The target is NAD kinase (nadK) from Syntrophomonas wolfei subsp. wolfei: MKIILVNNRFKENTEKKAQEIAGQLSALNVEVIIDNGLDEPYAGTVDFIMVLGGDGTMLRAARRYGQRAIPVLGVNMGTVGFLSNIEINELAEYLPLILREEYSLEARMMLEVAVFQQQSLLTRVFCLNELLLRSNSPRMLSFALEISGQKLEPYRGDGLIVSTTTGSTAYSLSAGGPIADPQLDAFIVTPVASHIINKRPLVVSPEREISLHLLEEREAIIGIDGQIKMDFGAENRVLIKRAPHPLLMVNLKAKPFFTSIDRSLQRQ

The starting binder is an antibody Fv: VH: QVQLVESGGGVVQPGRSLRLSCTASGFTFSSYGVHWVRQAPGKGLEWVAAISYEGSNKYYAESVKGRFTISRDNSKNILFLQMDSLRLEDTAVYYCAKDRIYYAGSFYGMDVWGQGTLVTFSS VL: DIQMTQSPSSVSASVGDRVTITCRASQGIKSWLAWYQQKPGKAPKLLIYAASSLQSGVPSRFSGSGSGSDFTLTISSLQPEDFATYYCQQDNYFPLTFGGGTKVEHK

Modelled complex:
């Protein structure tokens, strides 16, 4: 059995713990590949991915490995998020189940994002939460949104978020988008500081193709999962589709989504 | 340089057919939607038809629907307009025009035009 | 079909004049309106797209405004090269439709 162990090298506690867990797994004849973010993603065949850390580390793992149909387990290291399934102090309890493959999988939709410069593909990335288009200057953007080849009223404002349902509790929520059940497949299109009164968030079928381009020359940025940033200008376009494969999240411990939201909302 | 050149216009008899061509150069033809627009002598502009960049979506003015067929050959950088069952009211200069946005599912303005080809009828 | 009504049909003006041309759609077309300039014997030239966005290379004396059904092209100070016919076109609904044109001619 071969496992990728994903951690964040900038958090000292996660690096030490990753080495400890790798040692425990090796003692059980499990081959361990550590991905701390410094090297290229491991390209070989693996059976399982264990993510040590919070939602940010899970987002990186999803971008690196989510299209490979490998089970991914989120292990919380202190700060509770939406993407972890078990706590680090519970890992020893659940490890036998992991090794016997006695767990269920929950599919989470991902975005496929293609960015063009003129007619050339500049990059293609996959993301779990959202694409953000935003202004990179004091001036607002004017941009066009197409959904399945149909253009909407031009947008004017600070930007736009195209989110998965998993991403509905991230930046989309802060921008006024709805909380969505992560078991649903959908795009959530949320304006950022729109100057157009009737620009509401949209919930869109995952079968749709979404595209964006600027209507006027402006300094803008595309953000992916809040972790990748690239310049965006009048010569660029973005095409967004549902990714070919969902992230396969491991479910060892029941974590009721709606109960978690209630507690978060009540502490406000 | 970006250029569109129409051809195939001429004098025809009513009820006959004619095929117009538009040859593109200086840009990636297969990335852009393209249009046919006509203008009768001394009259205004009339949009006739458009075709998506990959050729899968075709749109027509009501006055030509069922009689005209727009098509494209992306390998040869040529736009076509097949005009069947021609009528006297089809007398016009026919322009081809490039849409401004690449890989678009819609149309955003015609930024480059050809010089047109004239279609008229013999008496 | 969306009817595009331009007014006036012609304008007699002098160099330096402010010229205003209006375009009304028979139903709402959002801000998806373009303005074209055409000189005799020449192909049209795109001036404005998306109601108010200026095409590259077009002088800043041209401006567009409006949304919904009512749109305006303004030439702030007419120049000799601006004597031409101007067309609006909606590109929100198929079929795409032009206005009837406005001829700007020397007084």

Numbering is sequential along each chain, and binder residues always carry a VH or VL label. The site spans several target strands and their loops. CDR-H3 reaches from target F116, Q119 and R237 across to E146 and K151, while VL covers the target stretch from K151 to P154, along with L215 and E216. All structures and outcomes here are computed, not measured.

## Round 1: VH 104 and 105

Q: If we make VH A104G and VH G105K, do we lose affinity?

A: Yes, predicted affinity falls, and the starting design remains the incumbent, our best so far. In CDR-H3, VH G104 only grazes target E146 and R237, as alanine does. VH K105 keeps the backbone hydrogen bond to target E146 and adds a salt bridge to E209, but VH Y102 loses its packing against target Q119. Neither change can be blamed alone.

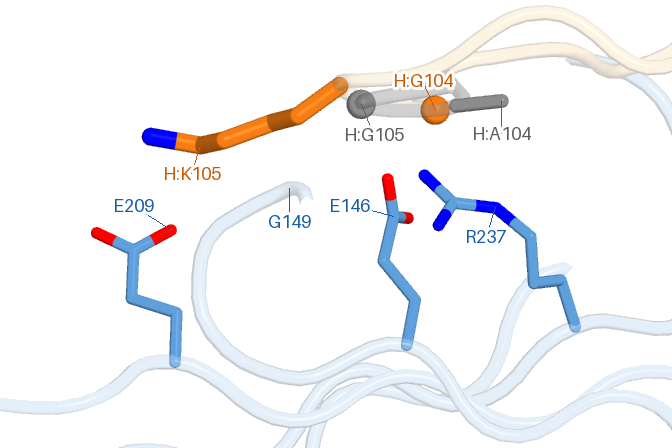
VH G105K and VH A104G near target E146, E209 and R237, with old side chains in gray, new ones in orange and target residues in blue. Here and below, any dashes link polar atoms that lie close in one sampled model; the text goes by what most predictions agree on, which may be fewer bonds.

## Round 2: Tyrosine at VH 104

Q: For the VH A104Y variant, which way does binding move?

A: Probably downward, by prediction, so the incumbent stays. The large ring merely brushes target E146. Some packing appears elsewhere, but VH Y32 lets go of target Q119 and VH I101 comes off target R237. The bulk may be displacing its neighbors without finding a place of its own.

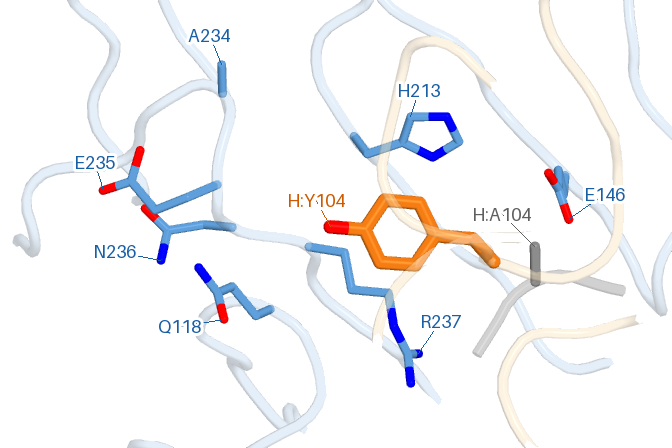
VH A104Y with target residues including E146, H213 and R237.

## Round 3: Charges in CDR-H3 and CDR-L3

Q: Gain, loss or no change from VH A104D, VH G105K and VL F94R?

A: Probably a loss in predicted binding, and none is carried forward. VH D104 forms a salt bridge with target R237, but also sits near the like charge of target E146, which may cancel the benefit. VH K105 again pairs with target E209. VL R94 just reaches target G149, where phenylalanine has no steady contact.

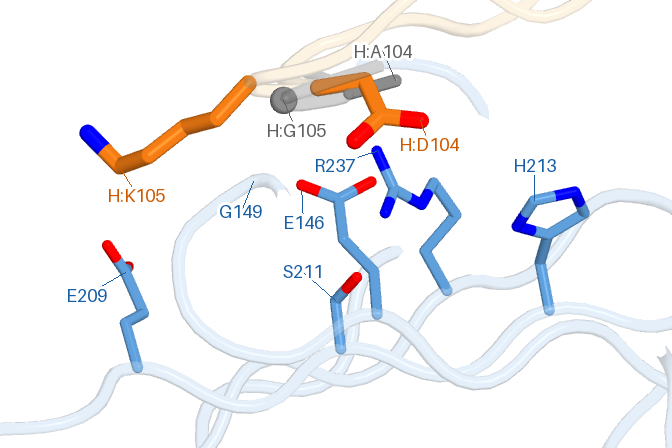
VH A104D and VH G105K near target E146, E209 and R237.

## Round 4: Lysine at VH 104

Q: How does VH A104K compare with the incumbent?

A: It is predicted to underperform, so alanine stays. Lysine could in principle pair with target E146, yet it hardly makes contact. VH Y103 gains packing, while VH Y32 loses target Q119 and VH Y102 loses target F116. As with tyrosine, a long side chain here seems to disturb the surrounding contacts.

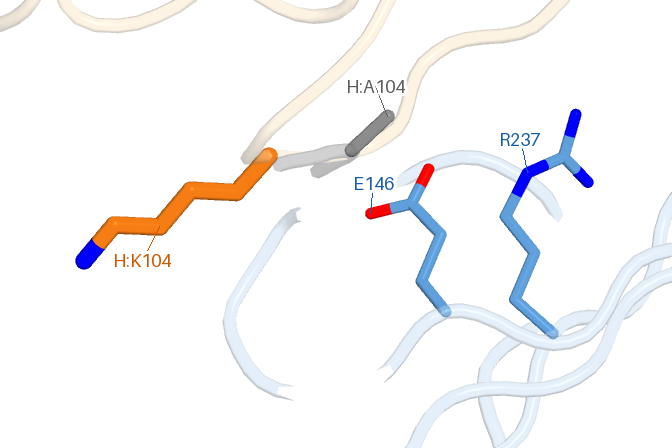
VH A104K beside target E146 and R237.

## Round 5: VH 103 to 105 and VL 94

Q: Is the variant with VH Y103F, VH A104S, VH G105K and VL F94R better, worse or the same?

A: Better in predicted binding, and it becomes the incumbent. VH S104 hydrogen-bonds to target E146, VH K105 forms its salt bridge with target E209, and VL R94 bonds to the backbone of target G149. VH F103 still rests against target F116 and Q119, but gives up the hydrogen bond to the Q119 backbone.

Round 3 shares the lysine and arginine, so the difference between these variants lies at VH 103 and 104. A small hydroxyl plausibly suits target E146 better than a second acid does, though serine is not tested alone.

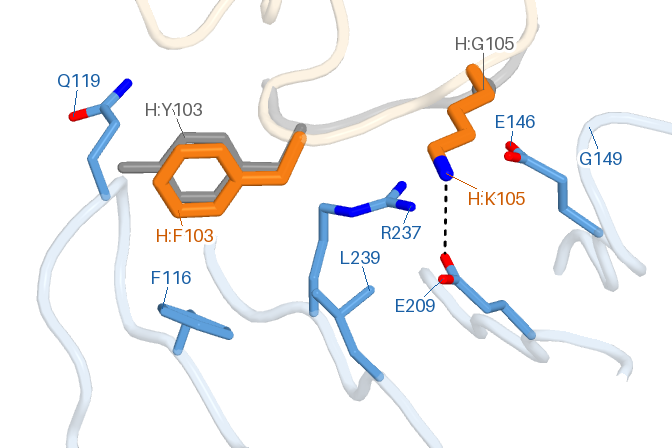
VH Y103F and VH G105K with target F116, Q119, E146 and E209.

## Round 6: VH 103 and 104

Q: If we make VH F103Y and VH S104H, do we lose affinity?

A: Yes, predicted affinity probably falls, and the incumbent holds. VH Y103 regains its bond to the target Q119 backbone. VH H104 trades serine's bond to target E146 for one to H213, and presses against target E146, S211, H213 and R237. Meanwhile VH Y102 loses its hydrogen bonds with target R237, so the ring's new contacts may come at a neighbor's expense.

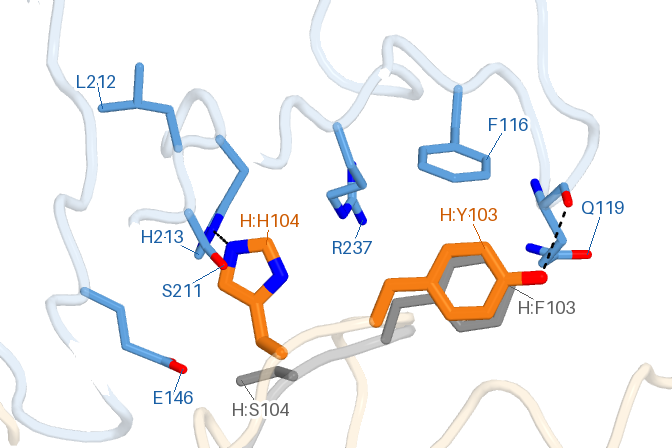
VH F103Y and VH S104H among target F116, Q119, E146, H213 and R237.

## Round 7: CDR-H3 and CDR-L2

Q: With VH F103Y, VH S106A, VL S53H and VL Q55H, in which direction does binding go?

A: Upward: modelled binding improves, and all four enter the incumbent. VH Y103 keeps the ring's packing, bonds to the target Q119 backbone and uses its own backbone to bond to target R237. VH A106 lies against target E146, G149 and K151 just as serine does, suggesting that the hydroxyl is dispensable.

VL H53 exchanges a bond to the target L215 backbone for packing against L215 and E216, while VL 55 has no steady contact in either form. The credit cannot be assigned to a single change.

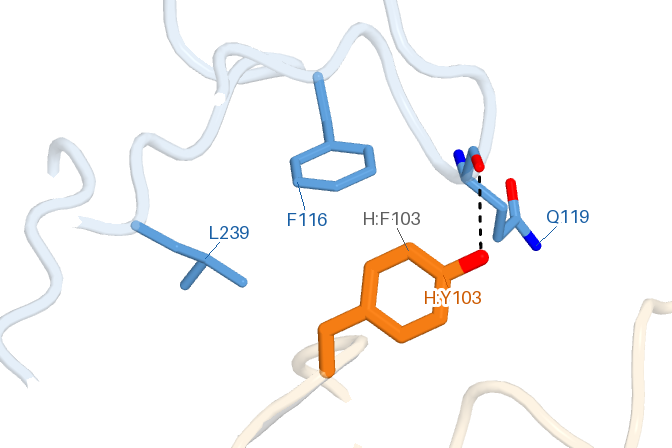
VH F103Y with target F116, Q119 and L239.

## Round 8: VL 51 and 55

Q: Gain, loss or no change from VL A51T and VL H55Q?

A: Essentially no change is predicted, and the incumbent stays. Neither CDR-L2 position holds a steady contact with the target, before or after. The backbone bond from VH Y103 to target R237 disappears, as does packing between VH T28 and target Q119, with no evident cost.

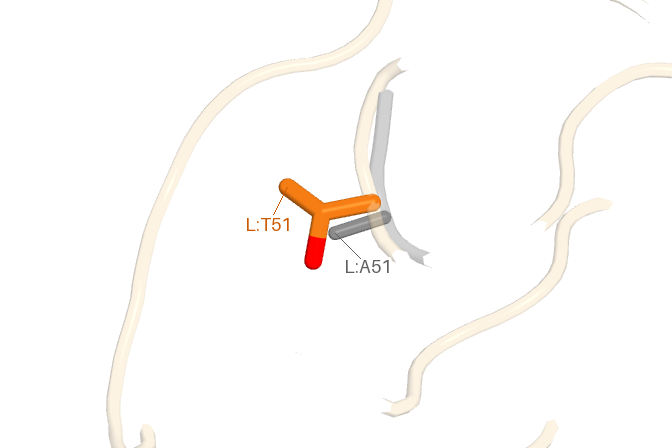
VL A51T, with no target residue near enough to draw.

## Round 9: VH 103 and VL 55

Q: How does the binder with VH Y103I and VL H55Q compare with the incumbent?

A: It is expected to underperform slightly and is set aside. VH I103 still touches target F116 but loses tyrosine's packing and hydrogen bond at Q119. VH K105 also loses its bonds to target E146 and E209. Since VL H55Q looks harmless in round 8, isoleucine is the likelier cause, perhaps because it takes a ring to span target F116 and Q119.

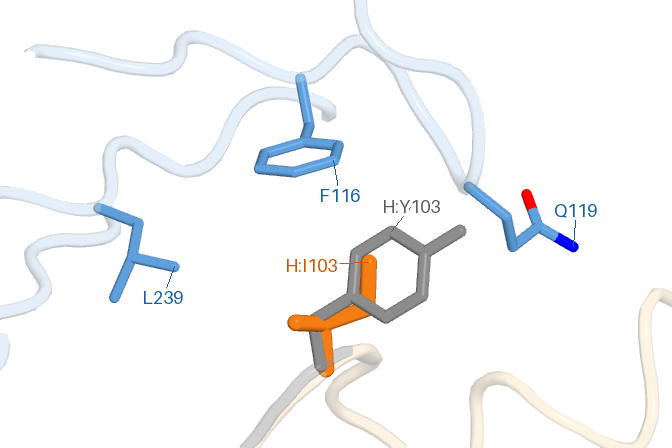
VH Y103I beside target F116, Q119 and L239.

## Round 10: VH 100 and VL 55

Q: Is the variant with VH R100T and VL H55Q better, worse or the same?

A: About the same in predicted binding, so the incumbent is unchanged. Although VH 100 belongs to CDR-H3, neither arginine nor threonine there engages the target steadily. The same holds for both residues at VL 55.

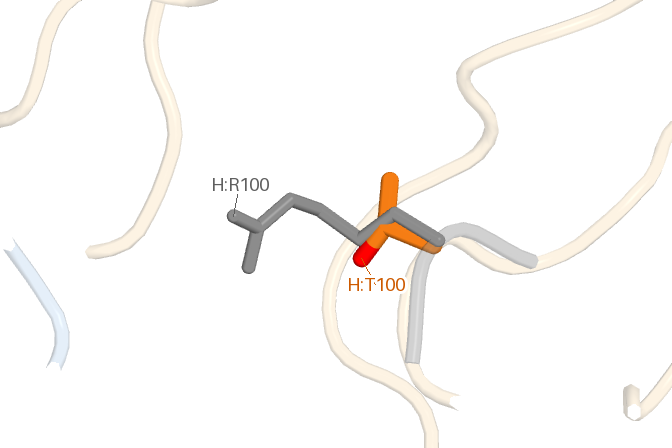
VH R100T, with no target residue within drawing range.

## Round 11: VH 107 and VL 55

Q: If we make VH F107H and VL H55Q, do we lose affinity?

A: Yes, computed affinity slips slightly, and we keep the incumbent. VH 107 bonds to target K151 through its backbone with either side chain. Elsewhere, VH K105 loses its bonds to target E146 and E209, and VL R94 loses its bond to target G149. Phenylalanine may help support the loop's shape, though its direct contacts do not show this.

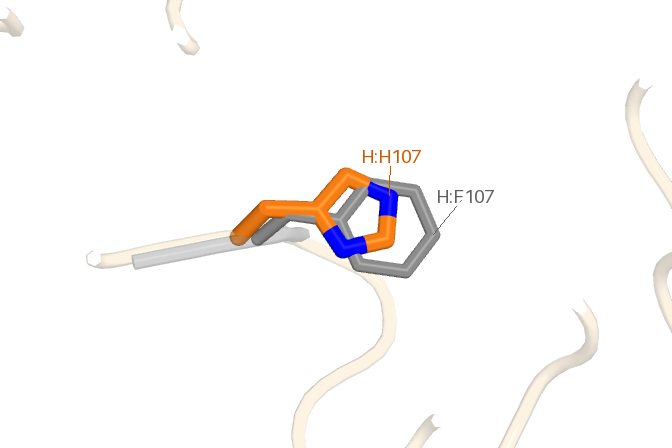
VH F107H, with no target residue close enough to appear.

## Round 12: VH 32, VH 105 and VL 34

Q: For the variant with VH Y32F, VH K105H and VL A34N, which way does binding move?

A: Slightly upward in the prediction, making this the new incumbent. In CDR-H1, VH F32 keeps the packing against target Q119 but drops the hydrogen bond. VH H105 retains the backbone bond to target E146 without the salt bridge to E209. VL 34, in CDR-L1, has no steady contact either way. These contacts do not explain the gain, but they suggest that neither lost interaction is essential.

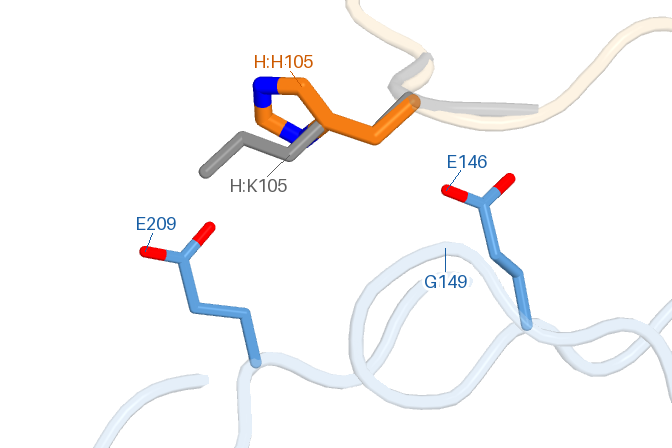
VH K105H near target E146, G149 and E209.

## Round 13: VH 104 and 106

Q: Gain, loss or no change from VH S104N and VH A106K?

A: A large predicted loss, and both are dropped. The variant cannot be placed reliably on the target, so its contacts are unknown. In the incumbent, VH S104 bonds to target E146, and VH A106 nestles against target E146, G149 and K151. Larger side chains may crowd this spot, and lysine may repel target K151, but both ideas are inferences.

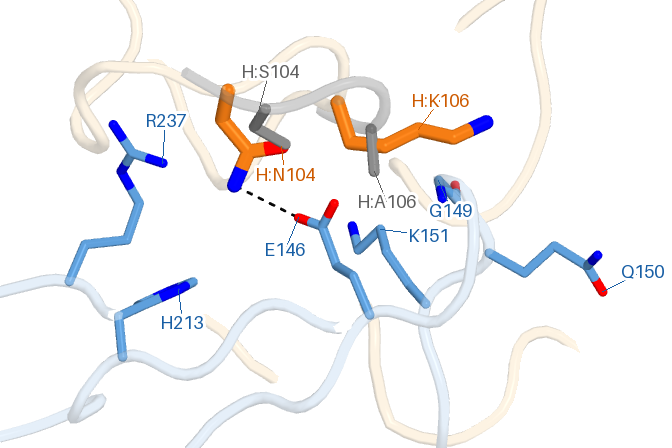
VH A106K and VH S104N with target E146, G149, K151 and R237.

## Round 14: VL 30 and 53

Q: How do VL K30Y and VL H53Y affect the binder relative to the incumbent?

A: It is predicted to underperform, so neither is kept. VL Y30 still touches target E153 but loses lysine's bond to the K151 backbone and its packing against L152. Next door, VL S31 loses its hydrogen bonds to target E153. VL Y53 preserves histidine's contacts with target S142, L215 and E216. That points tentatively to VL K30Y, which also removes a positive charge beside the acidic target E153.

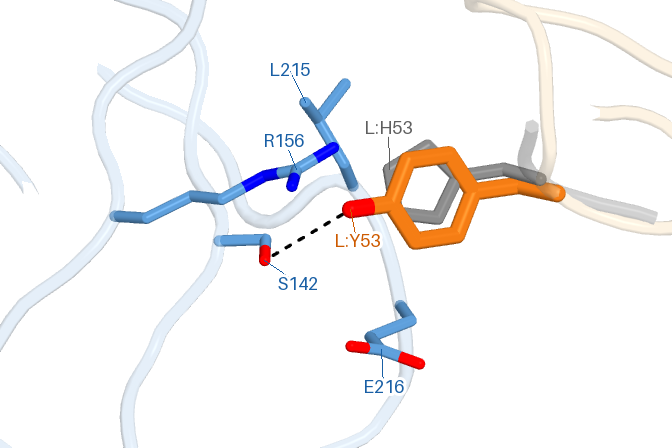
VL H53Y with target S142, L215 and E216.

## The resulting design

The best design overall comes from round 12 and is predicted to bind far better than the start. It carries VH Y32F, A104S, G105H and S106A, together with VL A34N, S53H, Q55H and F94R.

Its sequence is: VH: QVQLVESGGGVVQPGRSLRLSCTASGFTFSSFGVHWVRQAPGKGLEWVAAISYEGSNKYYAESVKGRFTISRDNSKNILFLQMDSLRLEDTAVYYCAKDRIYYSHAFYGMDVWGQGTLVTFSS VL: DIQMTQSPSSVSASVGDRVTITCRASQGIKSWLNWYQQKPGKAPKLLIYAASHLHSGVPSRFSGSGSGSDFTLTISSLQPEDFATYYCQQDNYRPLTFGGGTKVEHK

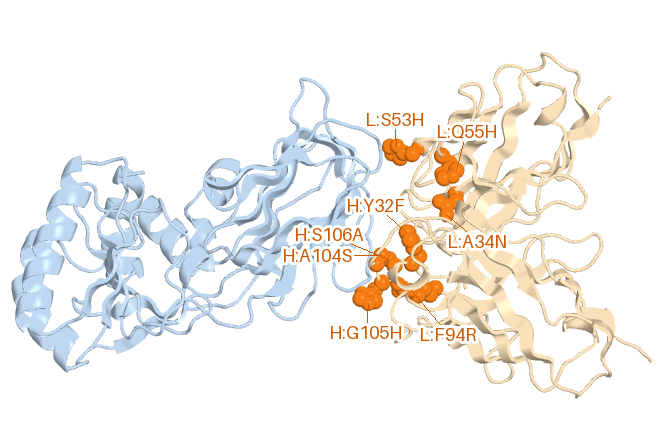
The whole final complex, with the target in pale blue, the binder in pale orange and side chains that differ from the start as orange spheres.

## What this target wants

The predictions favor aromatic rings around target F116 and Q119, supplied by VH F32, Y102 and Y103, with VH I101 and Y102 also resting against target R237. Around target E146, they favor small side chains: a hydrogen-bonding serine at VH 104 and alanine at VH 106, alongside a bond from VH Y108. VH 105 and 107 bond through their backbones, though phenylalanine appears slightly preferable to histidine at VH 107.

In VL, the favored design pairs VL D91 with target K151, lays VL W32 across target A144, P154 and L215, and meets target E153 with VL K30 and S31. VL H53 adds a polar ring by target S142 and E216, and VL R94 reaches the target G149 backbone.

The predictions argue against bulky or charged residues at VH 104, enlarging VH 104 and 106 together, losing the ring at VH 103 and, more tentatively, tyrosine at VL 30. Most changes come in groups, so these preferences are best read as a pattern: a close fit that preserves neighboring contacts tends to fare better than a new contact made at their expense.